# Fitting a minibinder to the loops of an Exophiala cupin

A protein surface that mixes aromatic rings with charged groups and loop backbone poses a chemical problem. Covering the rings releases water, but each polar group covered along with them needs a new partner. That was the problem at this site on a Cupin 2 conserved barrel domain-containing protein from Exophiala, and the binder was a helical miniprotein of 92 residues.

Target sequence: MPIENTVQNLPDRIAKITKSWTQQHVLSLNDSHSIKIATFEGDFIWHSHPDTDEVFYCVSGGPFYIDIATAEPDSEIEREGYTTAELKVGDILCIPRTIRHRPRAPVLTGVTLTEKIGTVNTGDEADKSVLTVNLKEGQ

Starting binder sequence: SEEDEEIRKITVEAAKKYKEPGDYPQIMKKMAEENPSPKMQDFLVGVFGILSEYEYDVSEEFWKEMVELFKKHPEKRNVILQAINEYVKAQQ

A model of the two together, with the target as the first chain:
Amino acid sequence: MPIENTVQNLPDRIAKITKSWTQQHVLSLNDSHSIKIATFEGDFIWHSHPDTDEVFYCVSGGPFYIDIATAEPDSEIEREGYTTAELKVGDILCIPRTIRHRPRAPVLTGVTLTEKIGTVNTGDEADKSVLTVNLKEGQ
Amino acid sequence: SEEDEEIRKITVEAAKKYKEPGDYPQIMKKMAEENPSPKMQDFLVGVFGILSEYEYDVSEEFWKEMVELFKKHPEKRNVILQAINEYVKAQQ
């Protein structure tokens, strides 16, 4: 049965995740965007996504935090020029493309992530950014 | 291009050679600390995303090779990531 054609309970799936920060596919929309789930615990690294906005939604546990760079995208100052958003269960936040950010979760937190499919796997500009990175949906 | 094909071959050979259990969130963090630049951080997260999506475990040696490959060819970020993705997806 195609996974995208059935009702899924995200808290239940998140409860089975055993390795934080790893993303599991939930569904694709219009062959262009995906929803994934993960657990967050501890600090991730500073990063940005050049080709996609990224939506974070807190499903369980939390709160968790996203440090968001406010200064120039310059590695020398990114740790000193940022603001912090707190997300509790039910909170949603979009990090625009190119914005450097660092998720961190002092308490184990279940999160959904929504973003473009294939944003990190093309060798060219935006018109190639829709190539699928990977999705188990069509196995 | 011929350069792109060479880069793809290097990438695939590394993914095949260095397949083994690893703690890739921690290895990625180590690589980022040792190679502190915004472009490197973004590349490492790209590699991490692919490996975690397909549950494809690799040794630290794989990560070191990808770091060195990206340093030599920073403009080929997406060629490298696409090669990893196509290969590890095919192993499913």

All structures and effects on binding described here came from a computer model's assessment of the interface, and none was measured.

In the starting model, binder helices 2 and 3 lay across two target loops, one carrying W21 and T22 and the other running from D43 to H49. Binder M28, A32, V45 and F48 supplied nonpolar packing, while binder D42 and E53 formed salt bridges with target R100 and K36, respectively. Each candidate was made from the current lead, the best design up to that point, and compared with it. Edits always refer to binder positions.

## Helices 2 and 3 across the target loops

The edit P25F was computed to be favorable. Proline 25, in binder helix 2, had only grazed target S20, whereas phenylalanine packed against target W21 and F44. Covering these rings with a nonpolar side chain probably outweighed the loss of a hydrogen bond from binder K29 to the backbone of target D43. This candidate became the current lead.

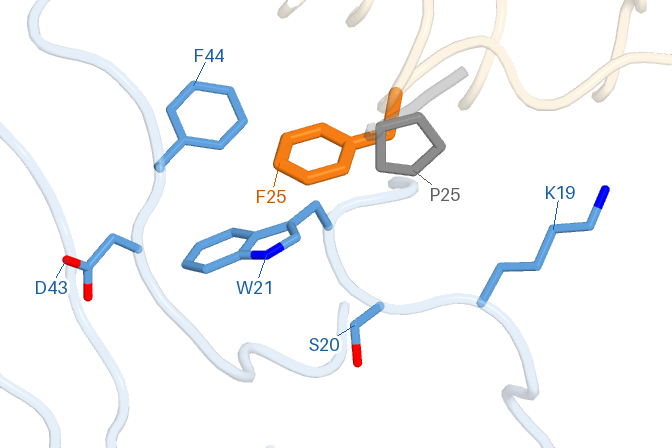
P25F near target S20, W21 and F44, with the old side chain in gray, the new one in orange and target residues in blue. The close-ups each come from a single predicted structure, whose polar contacts are dashed; a bond that most other predictions lack is treated as absent in the text.

For D42A/E53Q, both in helix 3, the computed effect was unfavorable. Binder D42 had hydrogen-bonded to the side chain and backbone of target S48 and paired with R100, but alanine hardly reached S48. Binder E53 had hydrogen-bonded to target Q23 and H25 and paired with K36, while glutamine held no lasting contact. The binder also shifted. Removing acids that faced basic residues was a plausible cause, though the cost could not be divided between the edits.

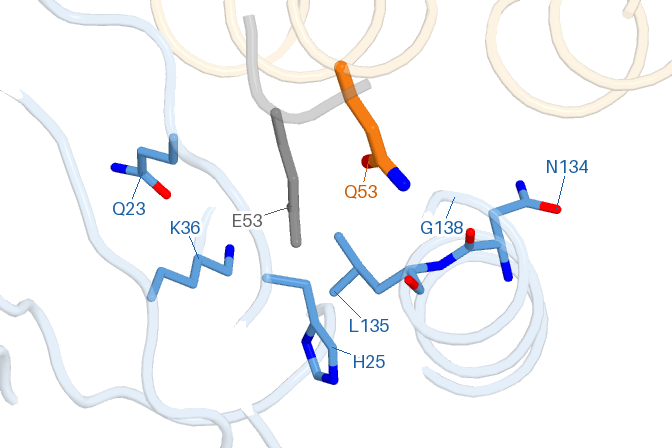
E53Q with nearby target residues, including Q23, H25 and K36.

E33D, in helix 2, made essentially no computed difference. Neither acid kept a contact with the target, so shortening the side chain had little to disturb, although the pose moved. The current lead was retained.

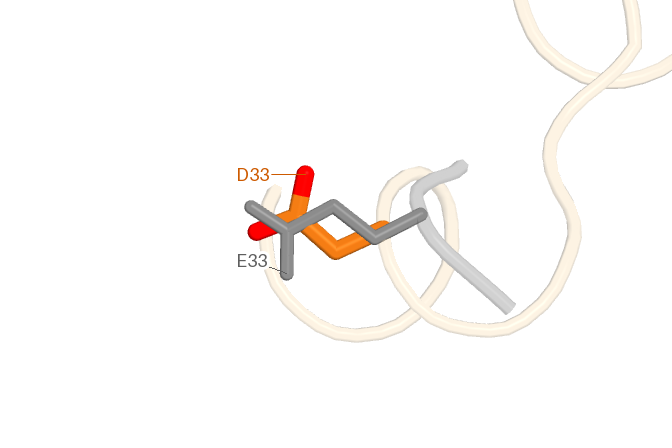
E33D, with no target residue close enough to be drawn.

F25Y was computed to be strongly unfavorable. Tyrosine still packed on target W21 and F44, and even added a hydrogen bond to the backbone of target D43, in a shifted pose. The hydroxyl may have cost more to strip of water and accommodate than that bond repaid. Phenylalanine stayed.

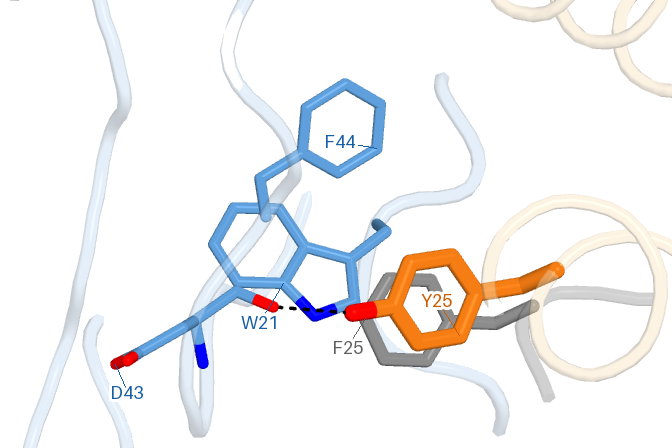
F25Y beside target W21, D43 and F44.

## Helix 5, helix 3 and the adjoining loop

R77A came out neutral in the calculation. From helix 5, binder R77 had packed on target P50 and formed a salt bridge with D51. Alanine did neither, and the pose shifted. Salt bridges at an interface edge compete with water, which may explain why this one seemed dispensable. The edit was not kept.

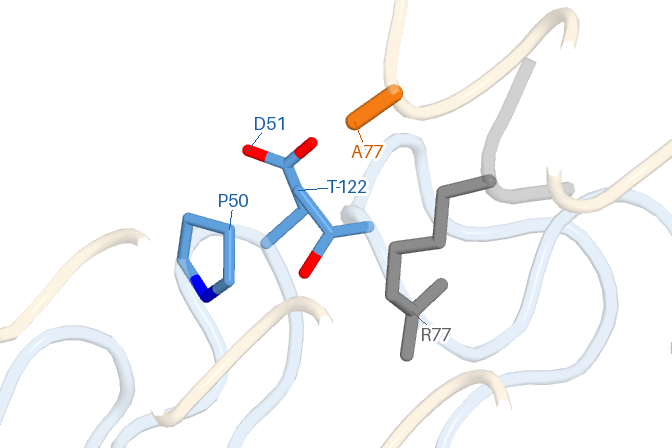
R77A near target P50, D51 and T122.

With V45F, the computed outcome was strongly unfavorable. Binder V45, in helix 3, had nestled against target F44, I45 and H47, but with phenylalanine the model could not place the binder reliably. The likely reason was that a space suited to valine had no room for a ring.

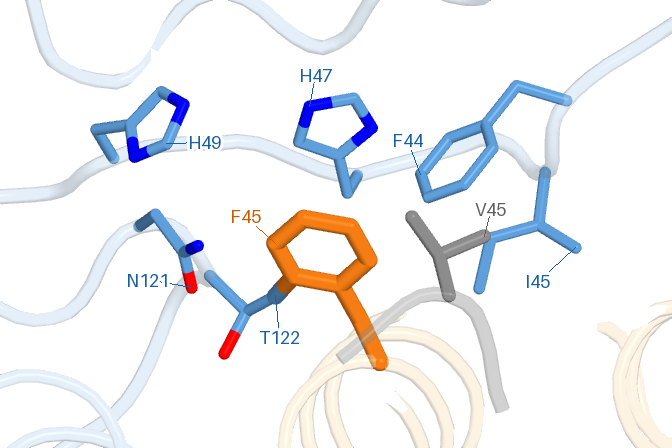
V45F among target residues including F44, I45 and H47.

E55N left predicted binding about where it was. In this binder loop, glutamate had brushed target Q24, and asparagine brushed target K19 in a shifted pose. One marginal contact replaced another, and the current lead stood.

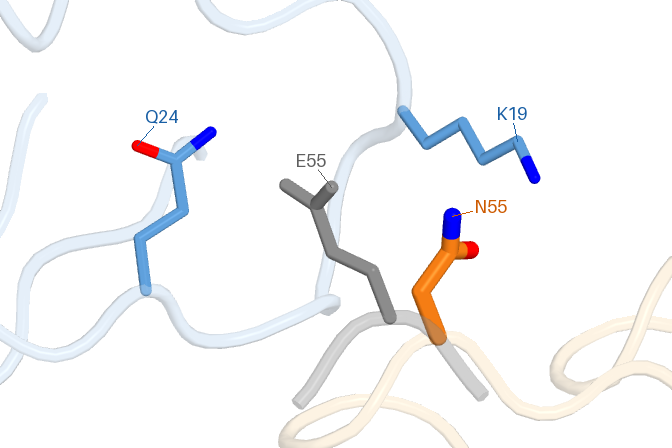
E55N near target K19 and Q24.

The computed effect of Q82E, in helix 5, was also negligible. Glutamine had rested on target T122, and glutamate found no stable partner. That contact apparently contributed little, and the edit was set aside.

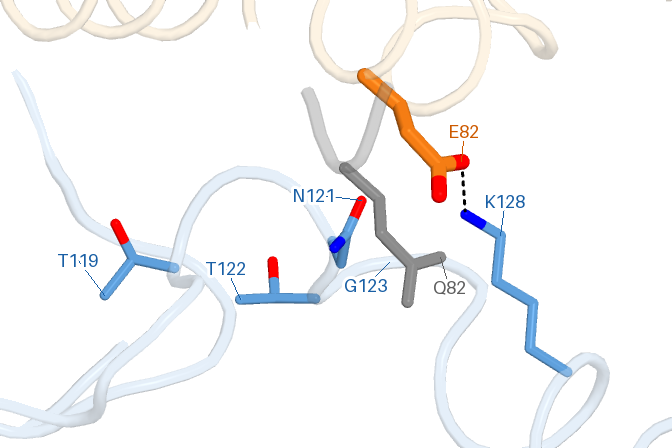
Q82E near target T119, N121, T122 and G123.

D42Q/R77I was computed to be unfavorable. Glutamine 42 packed on target P50 but gave up the aspartate's bonds to target S48 and R100. Isoleucine 77 lost the arginine's contacts with target P50 and D51, and the binder moved. Since R77A had been tolerated, position 42 was the likelier source of the cost, although neither of these edits was tried alone.

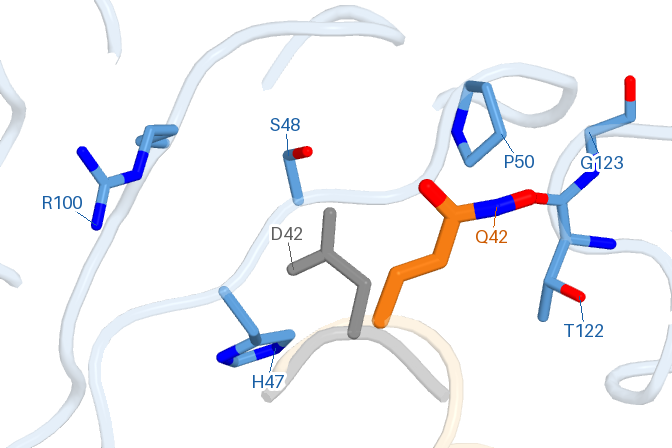
D42Q with nearby target residues, including S48, P50 and R100.

S52W, in helix 3, gave an unfavorable computed result. Serine had packed on target T22 and hydrogen-bonded to the backbone of Q23. Tryptophan packed on both but lost that bond, and as the pose shifted, binder R77 left target P50 while binder K29 regained its bond to target D43. A small polar residue appeared to suit this stretch of backbone better than a bulky ring.

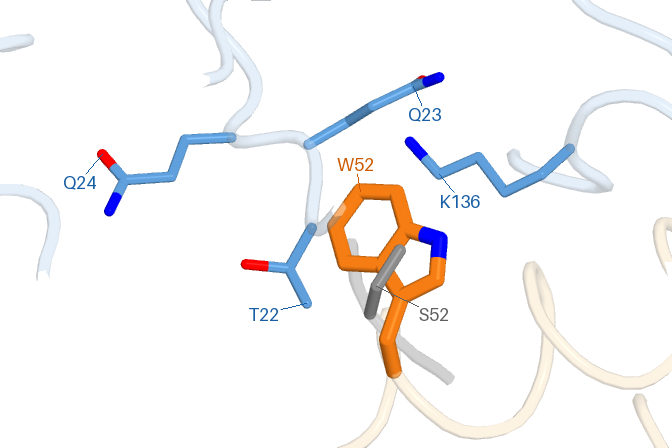
S52W beside target T22, Q23 and Q24.

## The aromatic patch and its polar borders

F25I was computed to be neutral. Isoleucine covered target W21 and F44, as phenylalanine had, suggesting that this position needed nonpolar bulk more than aromaticity. In the shifted pose, binder K29 recovered its bond to target D43, while binder D42 lost its salt bridge with target R100. The current lead kept F25.

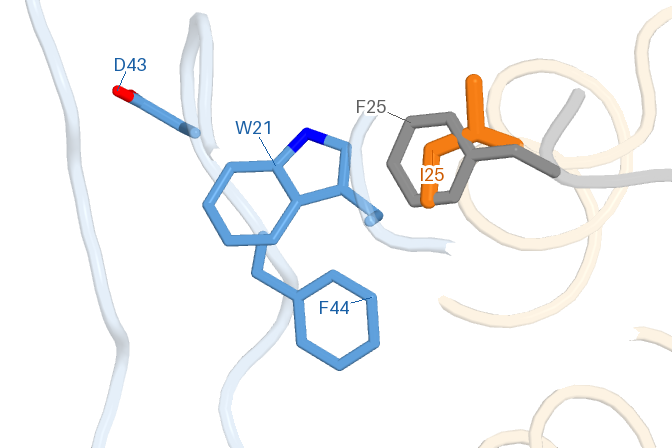
F25I beside target W21, D43 and F44.

Combining R77M/N85W in helix 5 produced no appreciable computed change. Methionine dropped the arginine's contacts with target P50 and D51, while tryptophan packed on target T122 and G123, where asparagine had made no lasting contact. The pose moved, and the two effects may have been small or may have cancelled. Neither edit was carried forward.

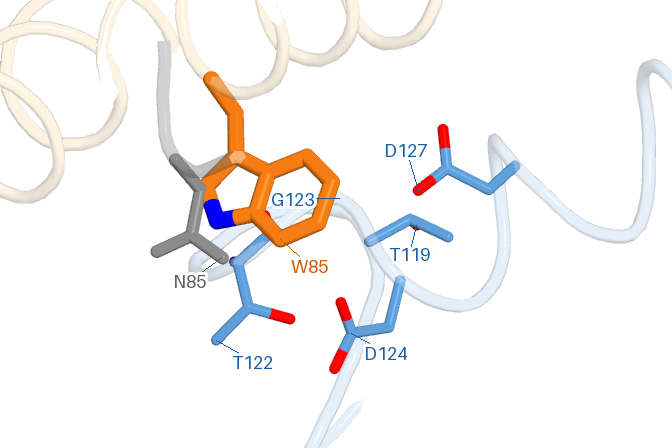
N85W near target residues including T122, G123 and D124.

E53K proved strongly unfavorable in the model. Binder E53 had made a backbone hydrogen bond with target Q23, a hydrogen bond to H25 and a salt bridge with K36. With lysine, no dependable binding arrangement emerged. Repulsion from target K36 was a reasonable inference, consistent with the loss of contacts seen earlier for uncharged glutamine.

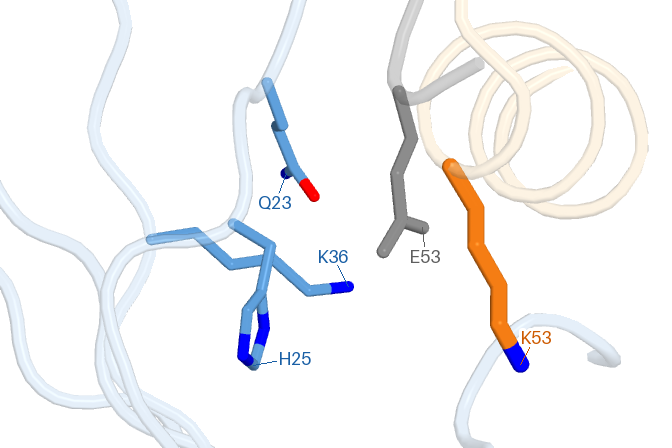
E53K near target Q23, H25 and K36.

For M28Y, in helix 2, the computed effect was strongly unfavorable. Tyrosine packed on target F44 and I45 as methionine had, but the pose shifted and binder V45 lost its contact with target I45. A rigid ring with a polar tip probably fitted less well than flexible methionine and disturbed the neighboring packing.

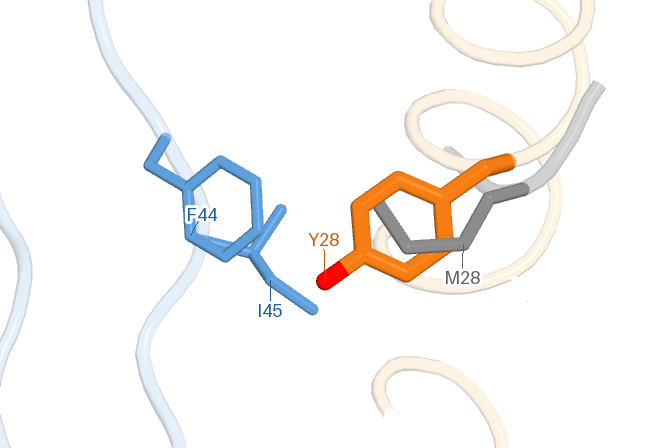
M28Y against target F44 and I45.

## The rim of the interface and helix 2

Q82E/N85V was computed to be roughly neutral. Binder residue 82 traded its packing on target T122 for a glancing contact with V120 as the pose changed, and neither asparagine nor valine at 85 engaged the target consistently. Helix 5 again seemed tolerant, and the current lead was unchanged.

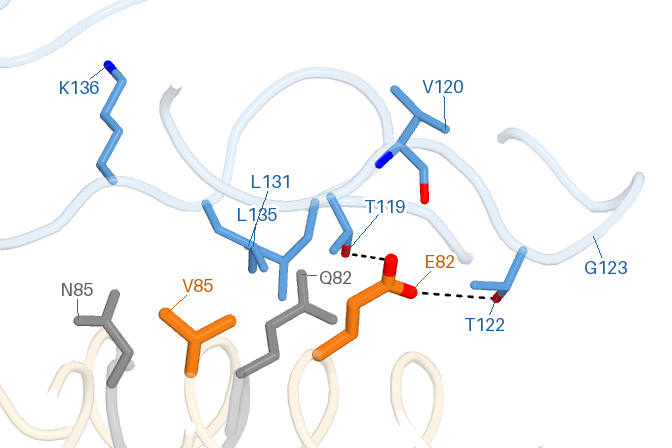
Q82E/N85V near target residues including V120, T122 and G123.

The calculation rated G46E, in helix 3, as favorable. Glycine had made no lasting contact, whereas glutamate hydrogen-bonded to target H49. The pose adjusted, bringing binder P38 onto target P73 and loosening binder R77 from target P50. The new bond may have helped, as may replacing a flexible glycine within a helix. This candidate became the current lead.

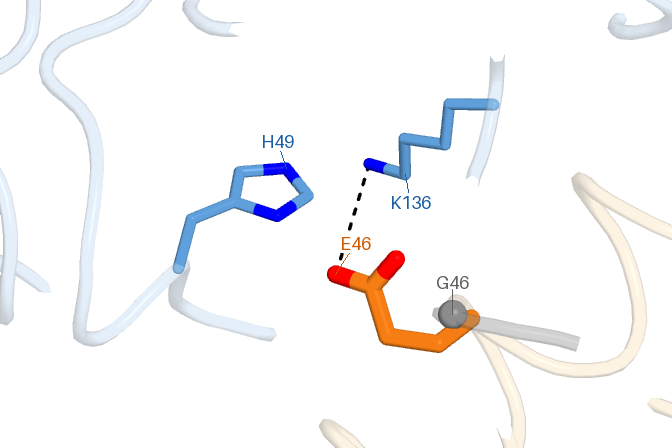
G46E near target H49 and K136.

On this background, R77A had no meaningful computed effect. The arginine had only skimmed target P50, so alanine gave up little. In the shifted pose, binder K29 bonded to the backbone of target D43 and binder Q41 packed on target I45, without a net gain. R77 was retained.

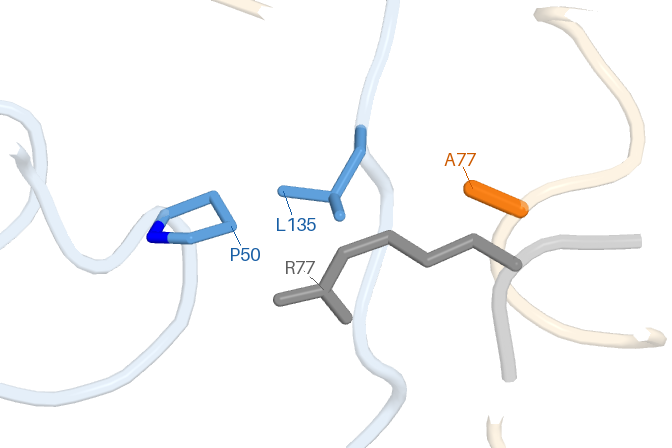
R77A near target P50 and L135.

Y24N/K64E was computed to be favorable. Binder Y24, in helix 2, had lightly touched target K19 and T22, and asparagine made no stable contact. Position 64, in helix 4, had no steady target contact before or after. The edited residues' contacts therefore did not explain the gain, and neither edit could be credited alone. Elsewhere, a shifted pose paired binder D57 with target K19 and let binder K29 and N85 hydrogen-bond to the backbones of target D43 and V120, respectively. Both edits entered the current lead.

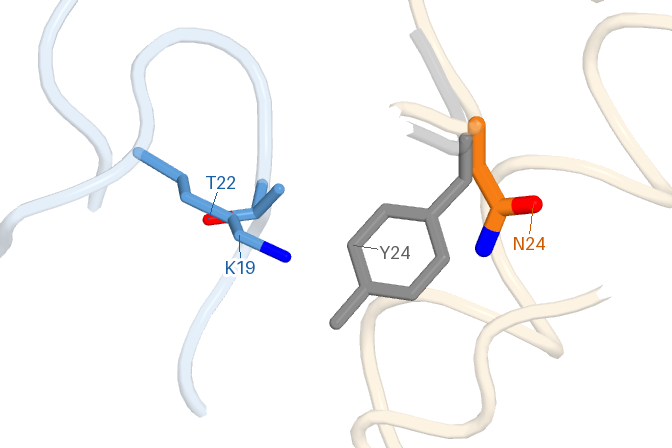
Y24N near target K19 and T22.

M28E drew a strongly unfavorable computed result. Methionine had packed on target F44 and I45, but glutamate kept only I45, the pose shifted, and binder K29 lost its bond to target D43. Placing a charge against nonpolar side chains probably carried a heavy desolvation cost. Together with M28Y, this pointed to a need for a flexible, nonpolar residue, and M28 stayed.

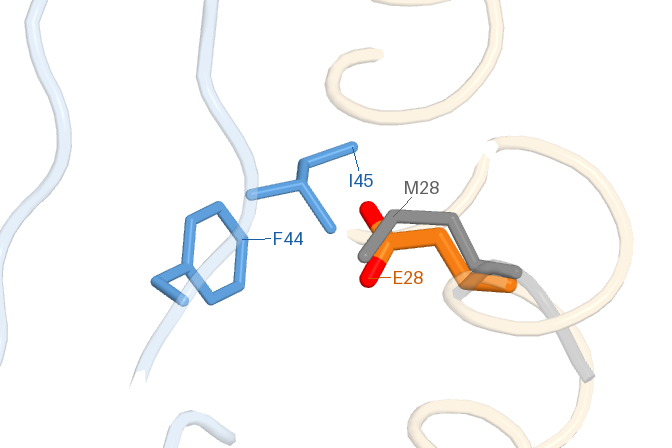
M28E against target F44 and I45.

## What the predictions favor at this site

The best design overall carried Y24N/P25F/G46E/K64E, and its predicted binding was far better than that of the starting design.

Final binder sequence: SEEDEEIRKITVEAAKKYKEPGDNFQIMKKMAEENPSPKMQDFLVEVFGILSEYEYDVSEEFWEEMVELFKKHPEKRNVILQAINEYVKAQQ

Its interface was modelled with confidence. The bond from binder E46 to target H49 and the salt bridge from binder E53 to target K36 were not among its steady contacts, so their roles remained less certain.

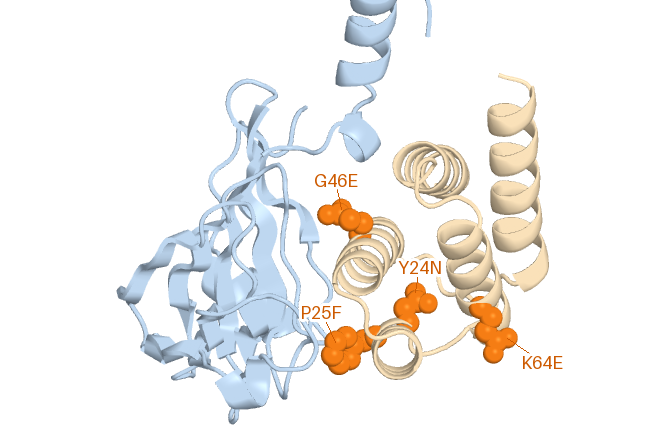
The final complex, with the target in pale blue, the binder in pale orange and side chains that differ from the start as orange spheres.

The predictions favored a closely fitted nonpolar center over target W21, F44 and I45. That meant phenylalanine or isoleucine at binder position 25, flexible methionine at 28 and compact valine at 45, supported by A32 and F48, which were never varied.

Around that center, they favored aspartate at binder position 42, facing target S48 and R100, although it was only edited in combination. They also preferred glutamate at 46 and 53, a small polar residue at 52, and N24 with E64 as a pair. Binder positions 33, 55, 77, 82 and 85 tolerated the substitutions tried, so these offered the most freedom.

The changes to avoid, by these predictions, were tyrosine at binder position 25 or 28, a negative charge at 28, large rings at 45 or 52, and a positive charge at 53 opposite target K36.